User: The target is a bacterial gliding motility protein: MKYTLAHEQLNGIEEVLQKDLMELGVHCVVLIDMAGNIIADLDNGEMGHDVYTLAALAAGNFGAISAMAKIIGEDEFSLLFHKGKRENIHFSKVMNDFLLVTIFGKETSLGFLRLKVAESIGKMEKILGP

The starting nanobody, numbered sequentially along its chain, is: EVQLLESGGGEVQPGGSLRLSCAASGFTFSDHRMSWYRQAPGKQREWVSVIYAFGATRYAESVKGRFTISRDNAKNTLYLQMSSLRAEDTAVYYCAKRNHYGEISARGELNYWGQGTLVTVKP

A model of the two together, with the target as the first chain:
């Protein structure tokens, strides 16, 4: 299914992500559809041209994790987070149709990130929704 | 047809200043975020700065405080004011238009690129 977005909606999404997440000090944020198509991406230069690959992998990973959740009797996992030595990655759904991928370092706590992500999702759902 | 035409490059002494321009056509300029990238010989292209349609700007750490990105939507022109230039700023500078959703899916490319303008900071 193709999702059609107006330029104003796309710019509004970028503004929300910039103000709520990038200004928090997050290194990279990418909003994708479940097929891995990039809707919005913001970074501090660290991802460069690799964001296309990240989007495809994130969509595939989310699909696999969702399938695993169903096997063990869950509709979905409530926290999707991977901790690395230098970088962390967090995943959240937006309106069941989109995936928000956030990459951040040790300077940002997961708890505070989750709060800001939830606020960002609420704003984005208003922009995207009927 | 999308066209991005950079100009303003040249040779400059360390500590000097240059202003780059990128004339854009073939799309609604005011709707798109615009960026500058650069590529030094033998290195990968690296991001320098971005200006969003809503006006916010961001900079690579290596250029913060020295470079200023701006845009003139009435003239469909993107600018990069460079000051306090250093030898390591020597590169070909590219203007980039970020492709919107759907354009990325069709082409597999995130940016449409200009041809570049050379900036040389003499040692």
């Amino acid at each position: 299914m193709k999702y059609t977005l107006a330029h104003e909606q796309l710019n509004g999404i970028e503004e929300v992500l910039q103000k709520d997440l990038m200004e928090l000090g997050v290194h990279c944020v990418v909003l994708i559809d479940m097929a891995g198509n990039i809707i919005a991406d913001l970074d501090n230069g660290e991802m460069g041209h690799d964001v296309y690959t990240l989007a495809a992998l994130a969509a595939g990973n989310f699909g696999a994790i969702s399938a695993m959740a169903k096997i063990i009797g869950e509709d979905e996992f409530s926290l999707l987070f991977h901790k690395g030595k230098r970088e962390n990655i967090h995943f959240s759904k937006v309106m069941n149709d989109f995936l928000l991928v956030t990459i951040f370092g040790k300077e940002t706590s997961l708890g505070f990130l989750r709060l800001k992500v939830a606020e960002s999702i609420g704003k984005m759902e208003k922009i995207l929704g009927p | 047809e999308v066209q991005l035409l950079e100009s303003g490059g040249g040779e400059v002494q360390p500590g000097g200043s240059l202003r780059l321009s990128c004339a854009a056509s073939g799309f609604t300029f005011s709707d798109h975020r615009m960026s500058w990238y650069r590529q030094a010989p033998g290195k990968q292209r690296e991001w320098v700065s971005v200006i969003y349609a809503f006006g916010a700007t961001r900079y690579a750490e290596s250029v913060k405080g020295r470079f200023t990105i701006s845009r003139d939507n009435a003239k469909n022109t993107l600018y990069l004011q460079m000051s306090s230039l250093r030898a390591e700023d020597t590169a070909v500078y590219y203007c980039a238009k970020r492709n919107h959703y759907g354009e990325i899916s069709a082409r597999g490319e995130l940016n449409y690129w200009g041809q570049g303008t050379l900036v040389t900071v003499k040692p």

Expert: All structures and binding effects described here are computed predictions rather than measurements.

User: In the binder's CDR3, Leu110 rests against target Val51. What does L110H do?

Expert: The modelled interface is essentially unchanged, so Leu110 stays. Histidine lies against target Ile38 and Tyr52 instead, apparently an even trade.

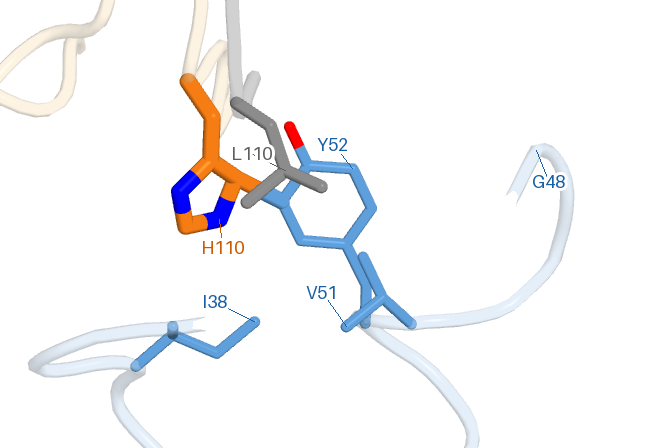
L110H near target Ile38, Val51 and Tyr52, with the old side chain gray, the new one orange and target residues blue. The close-ups each come from a single predicted structure, whose polar contacts are dashed; the discussion ignores those that don't recur across predictions.

User: His100, also in CDR3, hydrogen-bonds to target His7 and touches Leu10. What about H100R?

Expert: The modelled interface improves, making this the best design so far. Arginine keeps those contacts and adds a hydrogen bond to target Asn11 and a salt bridge with Glu14. Its reach and positive charge probably suit this helix, although binder Tyr101 loses contact with target Tyr3.

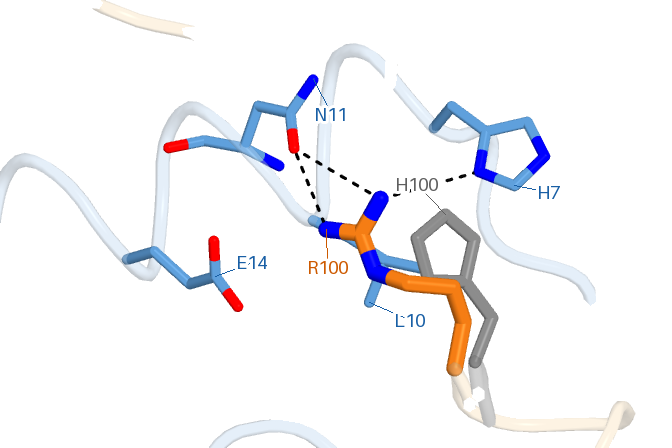
H100R beside target His7, Leu10, Asn11 and Glu14.

User: Neighbouring Tyr101 hydrogen-bonds to target Asp33 and sits against Asn37 and Ile39. How does Y101V fare?

Expert: The modelled interface holds about level, and Tyr101 is retained. Valine contacts only target Ile39, which suggests that a compact hydrophobic group can stand in for the ring in this design.

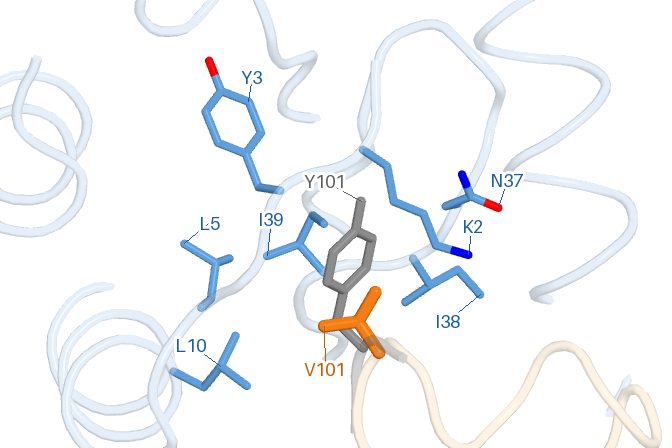
Y101V with target Asn37, Ile38 and Ile39.

User: And Y101G, at the same tyrosine by target Asp33, Asn37 and Ile39?

Expert: With glycine, the modelled interface deteriorates. It only grazes target Ile38, and although binder His32 gains contact with target His7, the missing side chain probably leaves this patch uncovered.

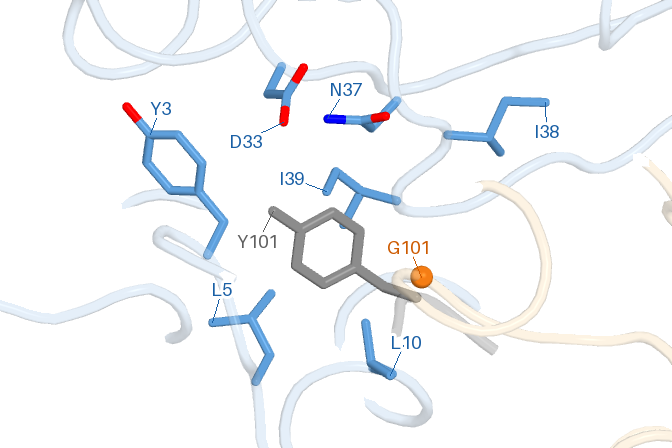
Y101G with target Asp33, Asn37, Ile38 and Ile39.

User: What if Y101P replaces that tyrosine instead?

Expert: The modelled interface deteriorates. Proline touches target Leu10 and Ile39, and binder residues 108 to 110 gain backbone hydrogen bonds to target Tyr52. However, binder Arg100 loses its bonds to target Asn11 and Glu14, perhaps because proline's rigid ring reshapes the loop.

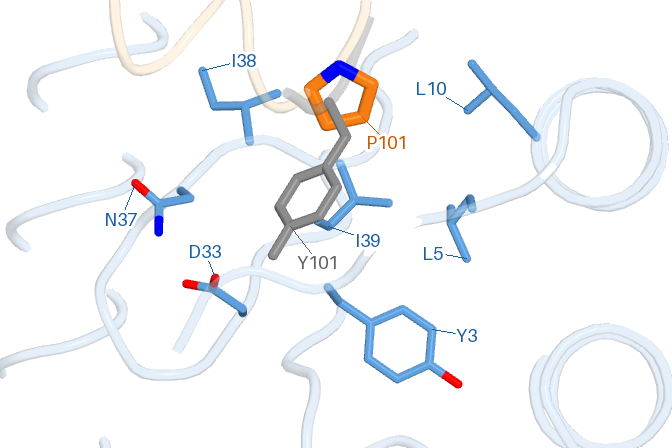
Y101P near target Leu10, Asp33 and Ile39.

User: Binder Arg100 engages target His7, Leu10, Asn11 and Glu14. What follows from R100P?

Expert: The modelled interface deteriorates here too. No reliable pose emerges, so there are no new contacts to interpret. Proline lacks arginine's charge and hydrogen-bond donors, a plausible cause.

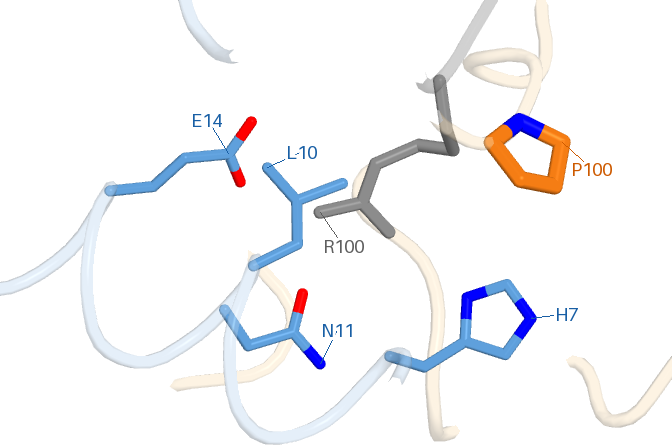
R100P with target His7, Leu10, Asn11 and Glu14.

User: In CDR2, Arg58 touches target Gln18 and hydrogen-bonds to the backbone of Asp43. What does R58K change?

Expert: It improves the modelled interface and joins H100R in the best design so far. Lysine keeps the backbone bond but leaves Gln18, while binder Tyr101 gains packing against target Asp33 and Ile38. A slimmer cation may let the binder settle better, though the local contacts do not explain the gain.

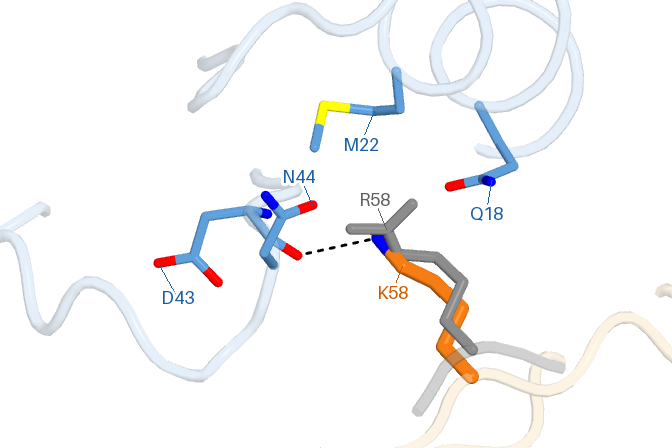
R58K beside target Gln18, Asp43 and Asn44.

User: Back at binder Arg100, with its bonds to target His7, Asn11 and Glu14, how does R100L compare?

Expert: Against the best design so far, the modelled interface deteriorates. Leucine nestles against target Leu5, His7 and Leu10 but makes none of those polar bonds. Contacts also shift elsewhere, but the likely lesson is that hydrophobic packing alone falls short here.

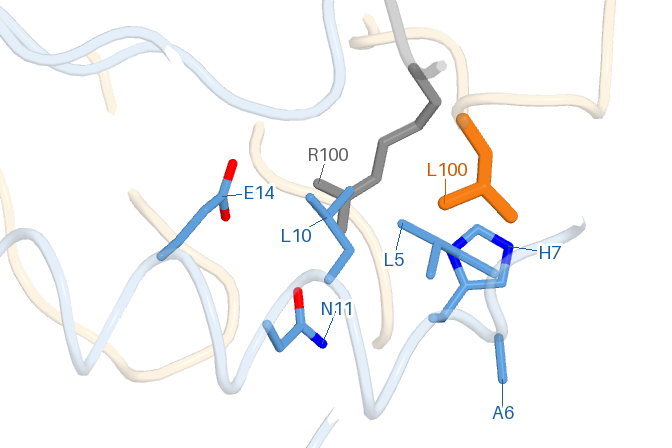
R100L among target Leu5, His7, Leu10, Asn11 and Glu14.

User: Arg33 in CDR1 forms salt bridges with target Glu14 and Asp41, and hydrogen-bonds to the Asp41 backbone. What happens with R33Y?

Expert: The modelled interface deteriorates. Tyrosine hydrogen-bonds to the side chain and backbone of target Asp41 and touches Leu42, but a neutral ring probably serves these acids less well. Among other shifts, binder Tyr101 loses its bond to target Asp33.

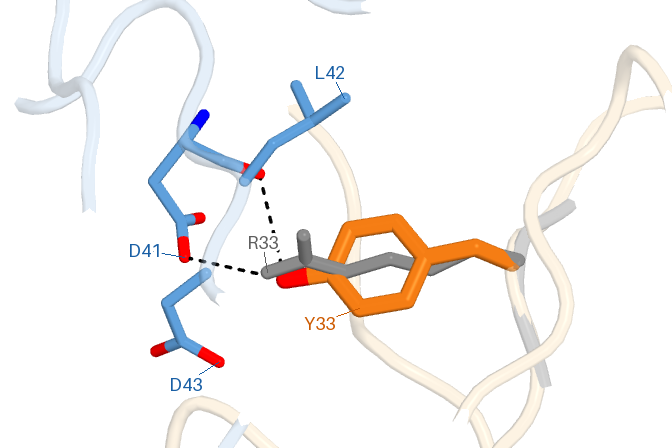
R33Y near target Asp41, Leu42 and Asp43, with the old binder laid onto the new pose.

User: Gly108 in CDR3 only brushes target Tyr52. What about G108E?

Expert: The modelled interface improves greatly, and the edit is carried forward with H100R and R58K. Glutamate itself still hardly meets the tyrosine, so its own contacts do not explain this. Binder Glu109 gains a backbone hydrogen bond to target Tyr52 as binder Ile104 loses contact there, and binder Lys58 now bonds to and packs against target Gln18. Replacing a flexible glycine may favor a better-fitting loop shape.

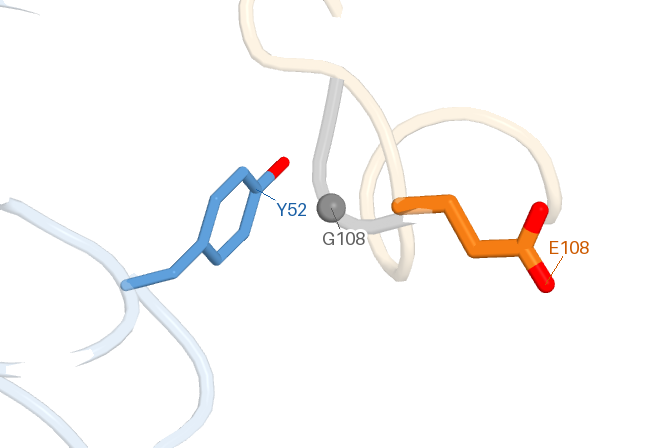
G108E beside target Tyr52.

User: Arg98 in CDR3 makes a salt bridge with target Asp41. How does R98Y turn out?

Expert: The modelled interface deteriorates sharply. Tyrosine scarcely contacts Asp41, and other losses include the backbone bond from binder Ala106 to target Tyr52. The charge pair probably helps anchor CDR3.

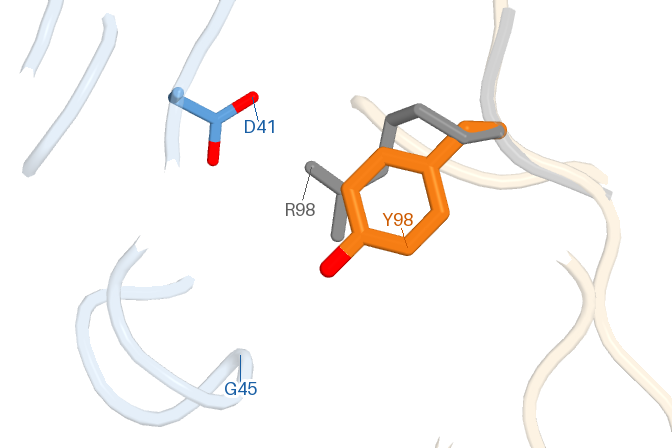
R98Y near target Asp41 and Gly45.

User: And R33V, where the binder's arginine pairs with target Glu14 and Asp41?

Expert: A large deterioration of the modelled interface follows. Valine only just reaches Glu14, and binder Arg98 also loses its salt bridge with Asp41. Taken with R33Y, this suggests the site needs both length and positive charge.

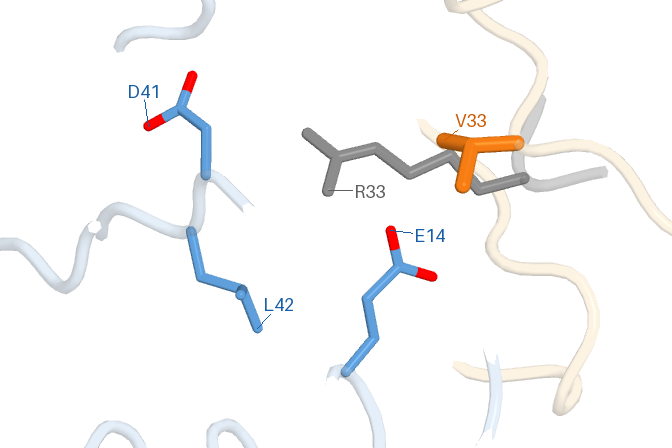
R33V with target Glu14, Asp41 and Leu42.

User: Phe54 in CDR2 lies across target Glu14, Glu15 and Gln18. What does F54I do?

Expert: The modelled interface deteriorates markedly. Isoleucine touches target Asn11, Glu14 and Glu15 but misses Gln18, and among wider shifts binder Arg33 loses its salt bridge with Glu14. A broad, flat ring probably covers the carbon portions of these polar side chains better.

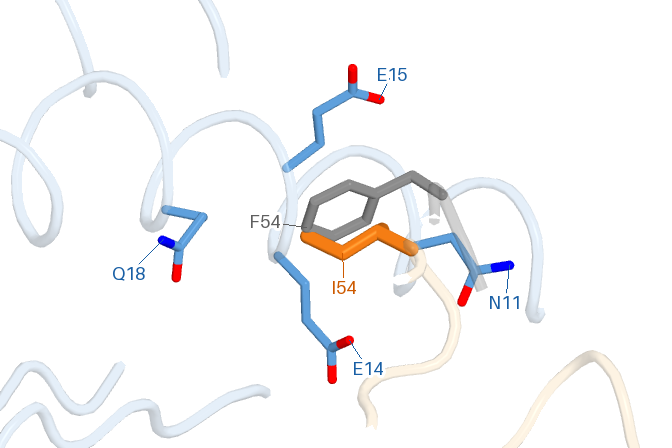
F54I against target Asn11, Glu14, Glu15 and Gln18.

User: Binder Tyr101 now contacts target Met1, Tyr3, Leu5, Leu10 and Asn37 through Ile39, and still hydrogen-bonds to Asp33. What about Y101L?

Expert: In this design the modelled interface deteriorates. Leucine retains only target Tyr3 and Asn37, and binder Arg100 loses packing against target His7. Valine's earlier tie comes from a design where tyrosine touches less, so there may now be more to lose.

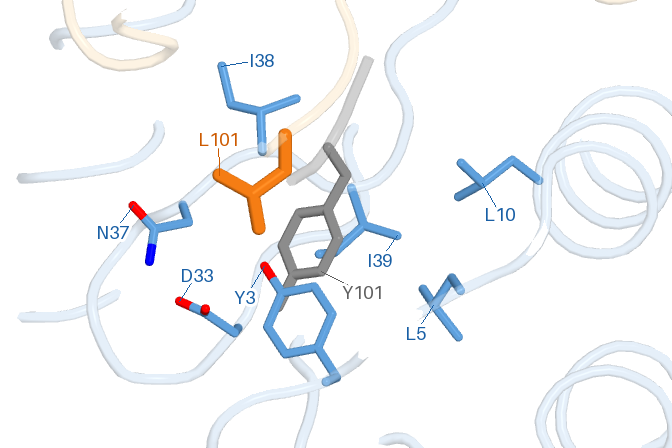
Y101L among target Tyr3, Leu5, Asp33 and Asn37.

User: How does F54N fare, replacing the binder's ring over target Glu14, Glu15 and Gln18?

Expert: The modelled interface deteriorates severely. The binder cannot be placed with confidence, so any reason is tentative, but a small polar amide probably cannot replace the ring's packing surface.

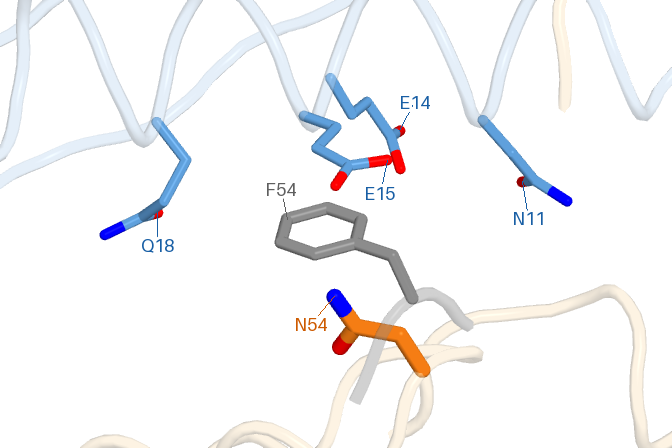
F54N with target Asn11, Glu14, Glu15 and Gln18.

User: Ala106 in CDR3 makes a backbone hydrogen bond to target Tyr52. What comes of A106L?

Expert: The modelled interface deteriorates. Leucine keeps that bond and adds contact with target Asn37, while binder His32 meets target His7. These contacts leave the decline unexplained.

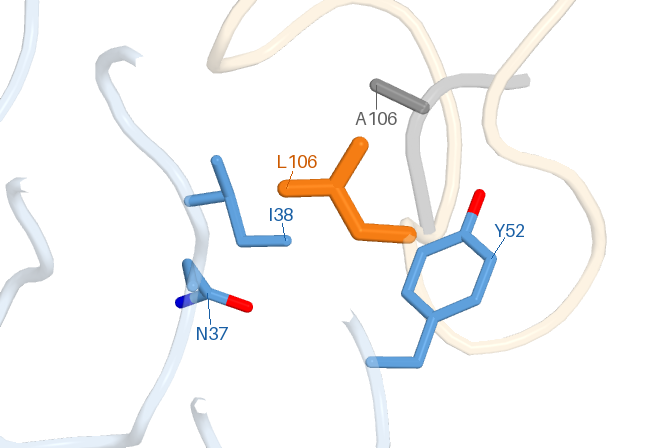
A106L near target Asn37, Ile38 and Tyr52.

User: Binder Lys58 hydrogen-bonds to target Gln18, Asn44 and the Asp43 backbone. What does K58N do?

Expert: With asparagine, the modelled interface deteriorates. Only the bond to Asn44 remains, probably because the shorter, neutral side chain cannot span from the target's helix to its loop.

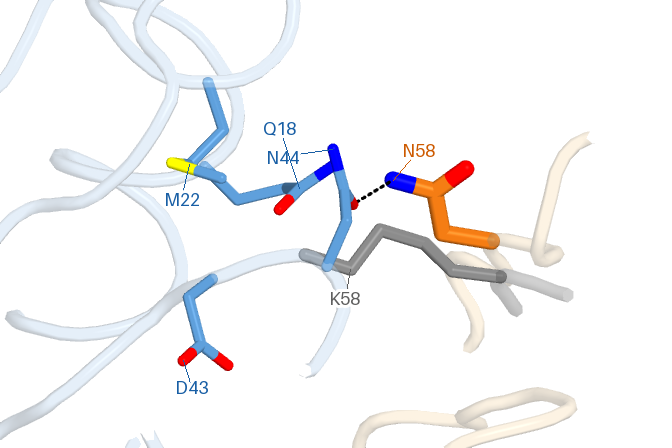
K58N beside target Gln18, Asp43 and Asn44.

User: Which design is best overall?

Expert: The one carrying H100R, R58K and G108E. Its modelled interface is confidently predicted and improves greatly on the start: EVQLLESGGGEVQPGGSLRLSCAASGFTFSDHRMSWYRQAPGKQREWVSVIYAFGATKYAESVKGRFTISRDNAKNTLYLQMSSLRAEDTAVYYCAKRNRYGEISAREELNYWGQGTLVTVKP

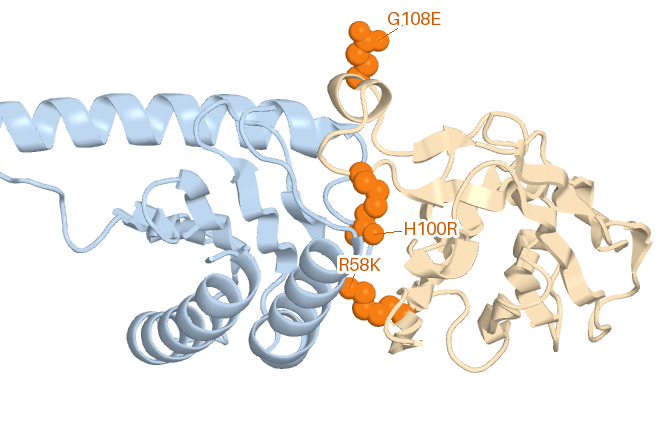
The final complex, with the target pale blue, the binder pale orange and the H100R, R58K and G108E side chains as orange spheres.

User: What does this target want from a binder?

Expert: The predictions favor long, positive side chains facing target Glu14 and Asp41, supplied by binder Arg33, Arg98 and Arg100. At binder position 58, between target Gln18 and the Asp43 loop, they prefer lysine to arginine or asparagine.

They also favor aromatic cover, with binder Phe54 across the helix at target Glu14, Glu15 and Gln18, and binder Tyr101 in the largely hydrophobic patch beside target Asp33. Near target Tyr52, where CDR3 makes backbone hydrogen bonds, glutamate is preferred to glycine at binder position 108, possibly through loop shape.

In the binder, the predictions argue against neutral replacements for those arginines, removing the Phe54 ring, proline at 100 or 101, glycine or leucine at 101, and leucine at 106, where added contact does not bring better predicted binding.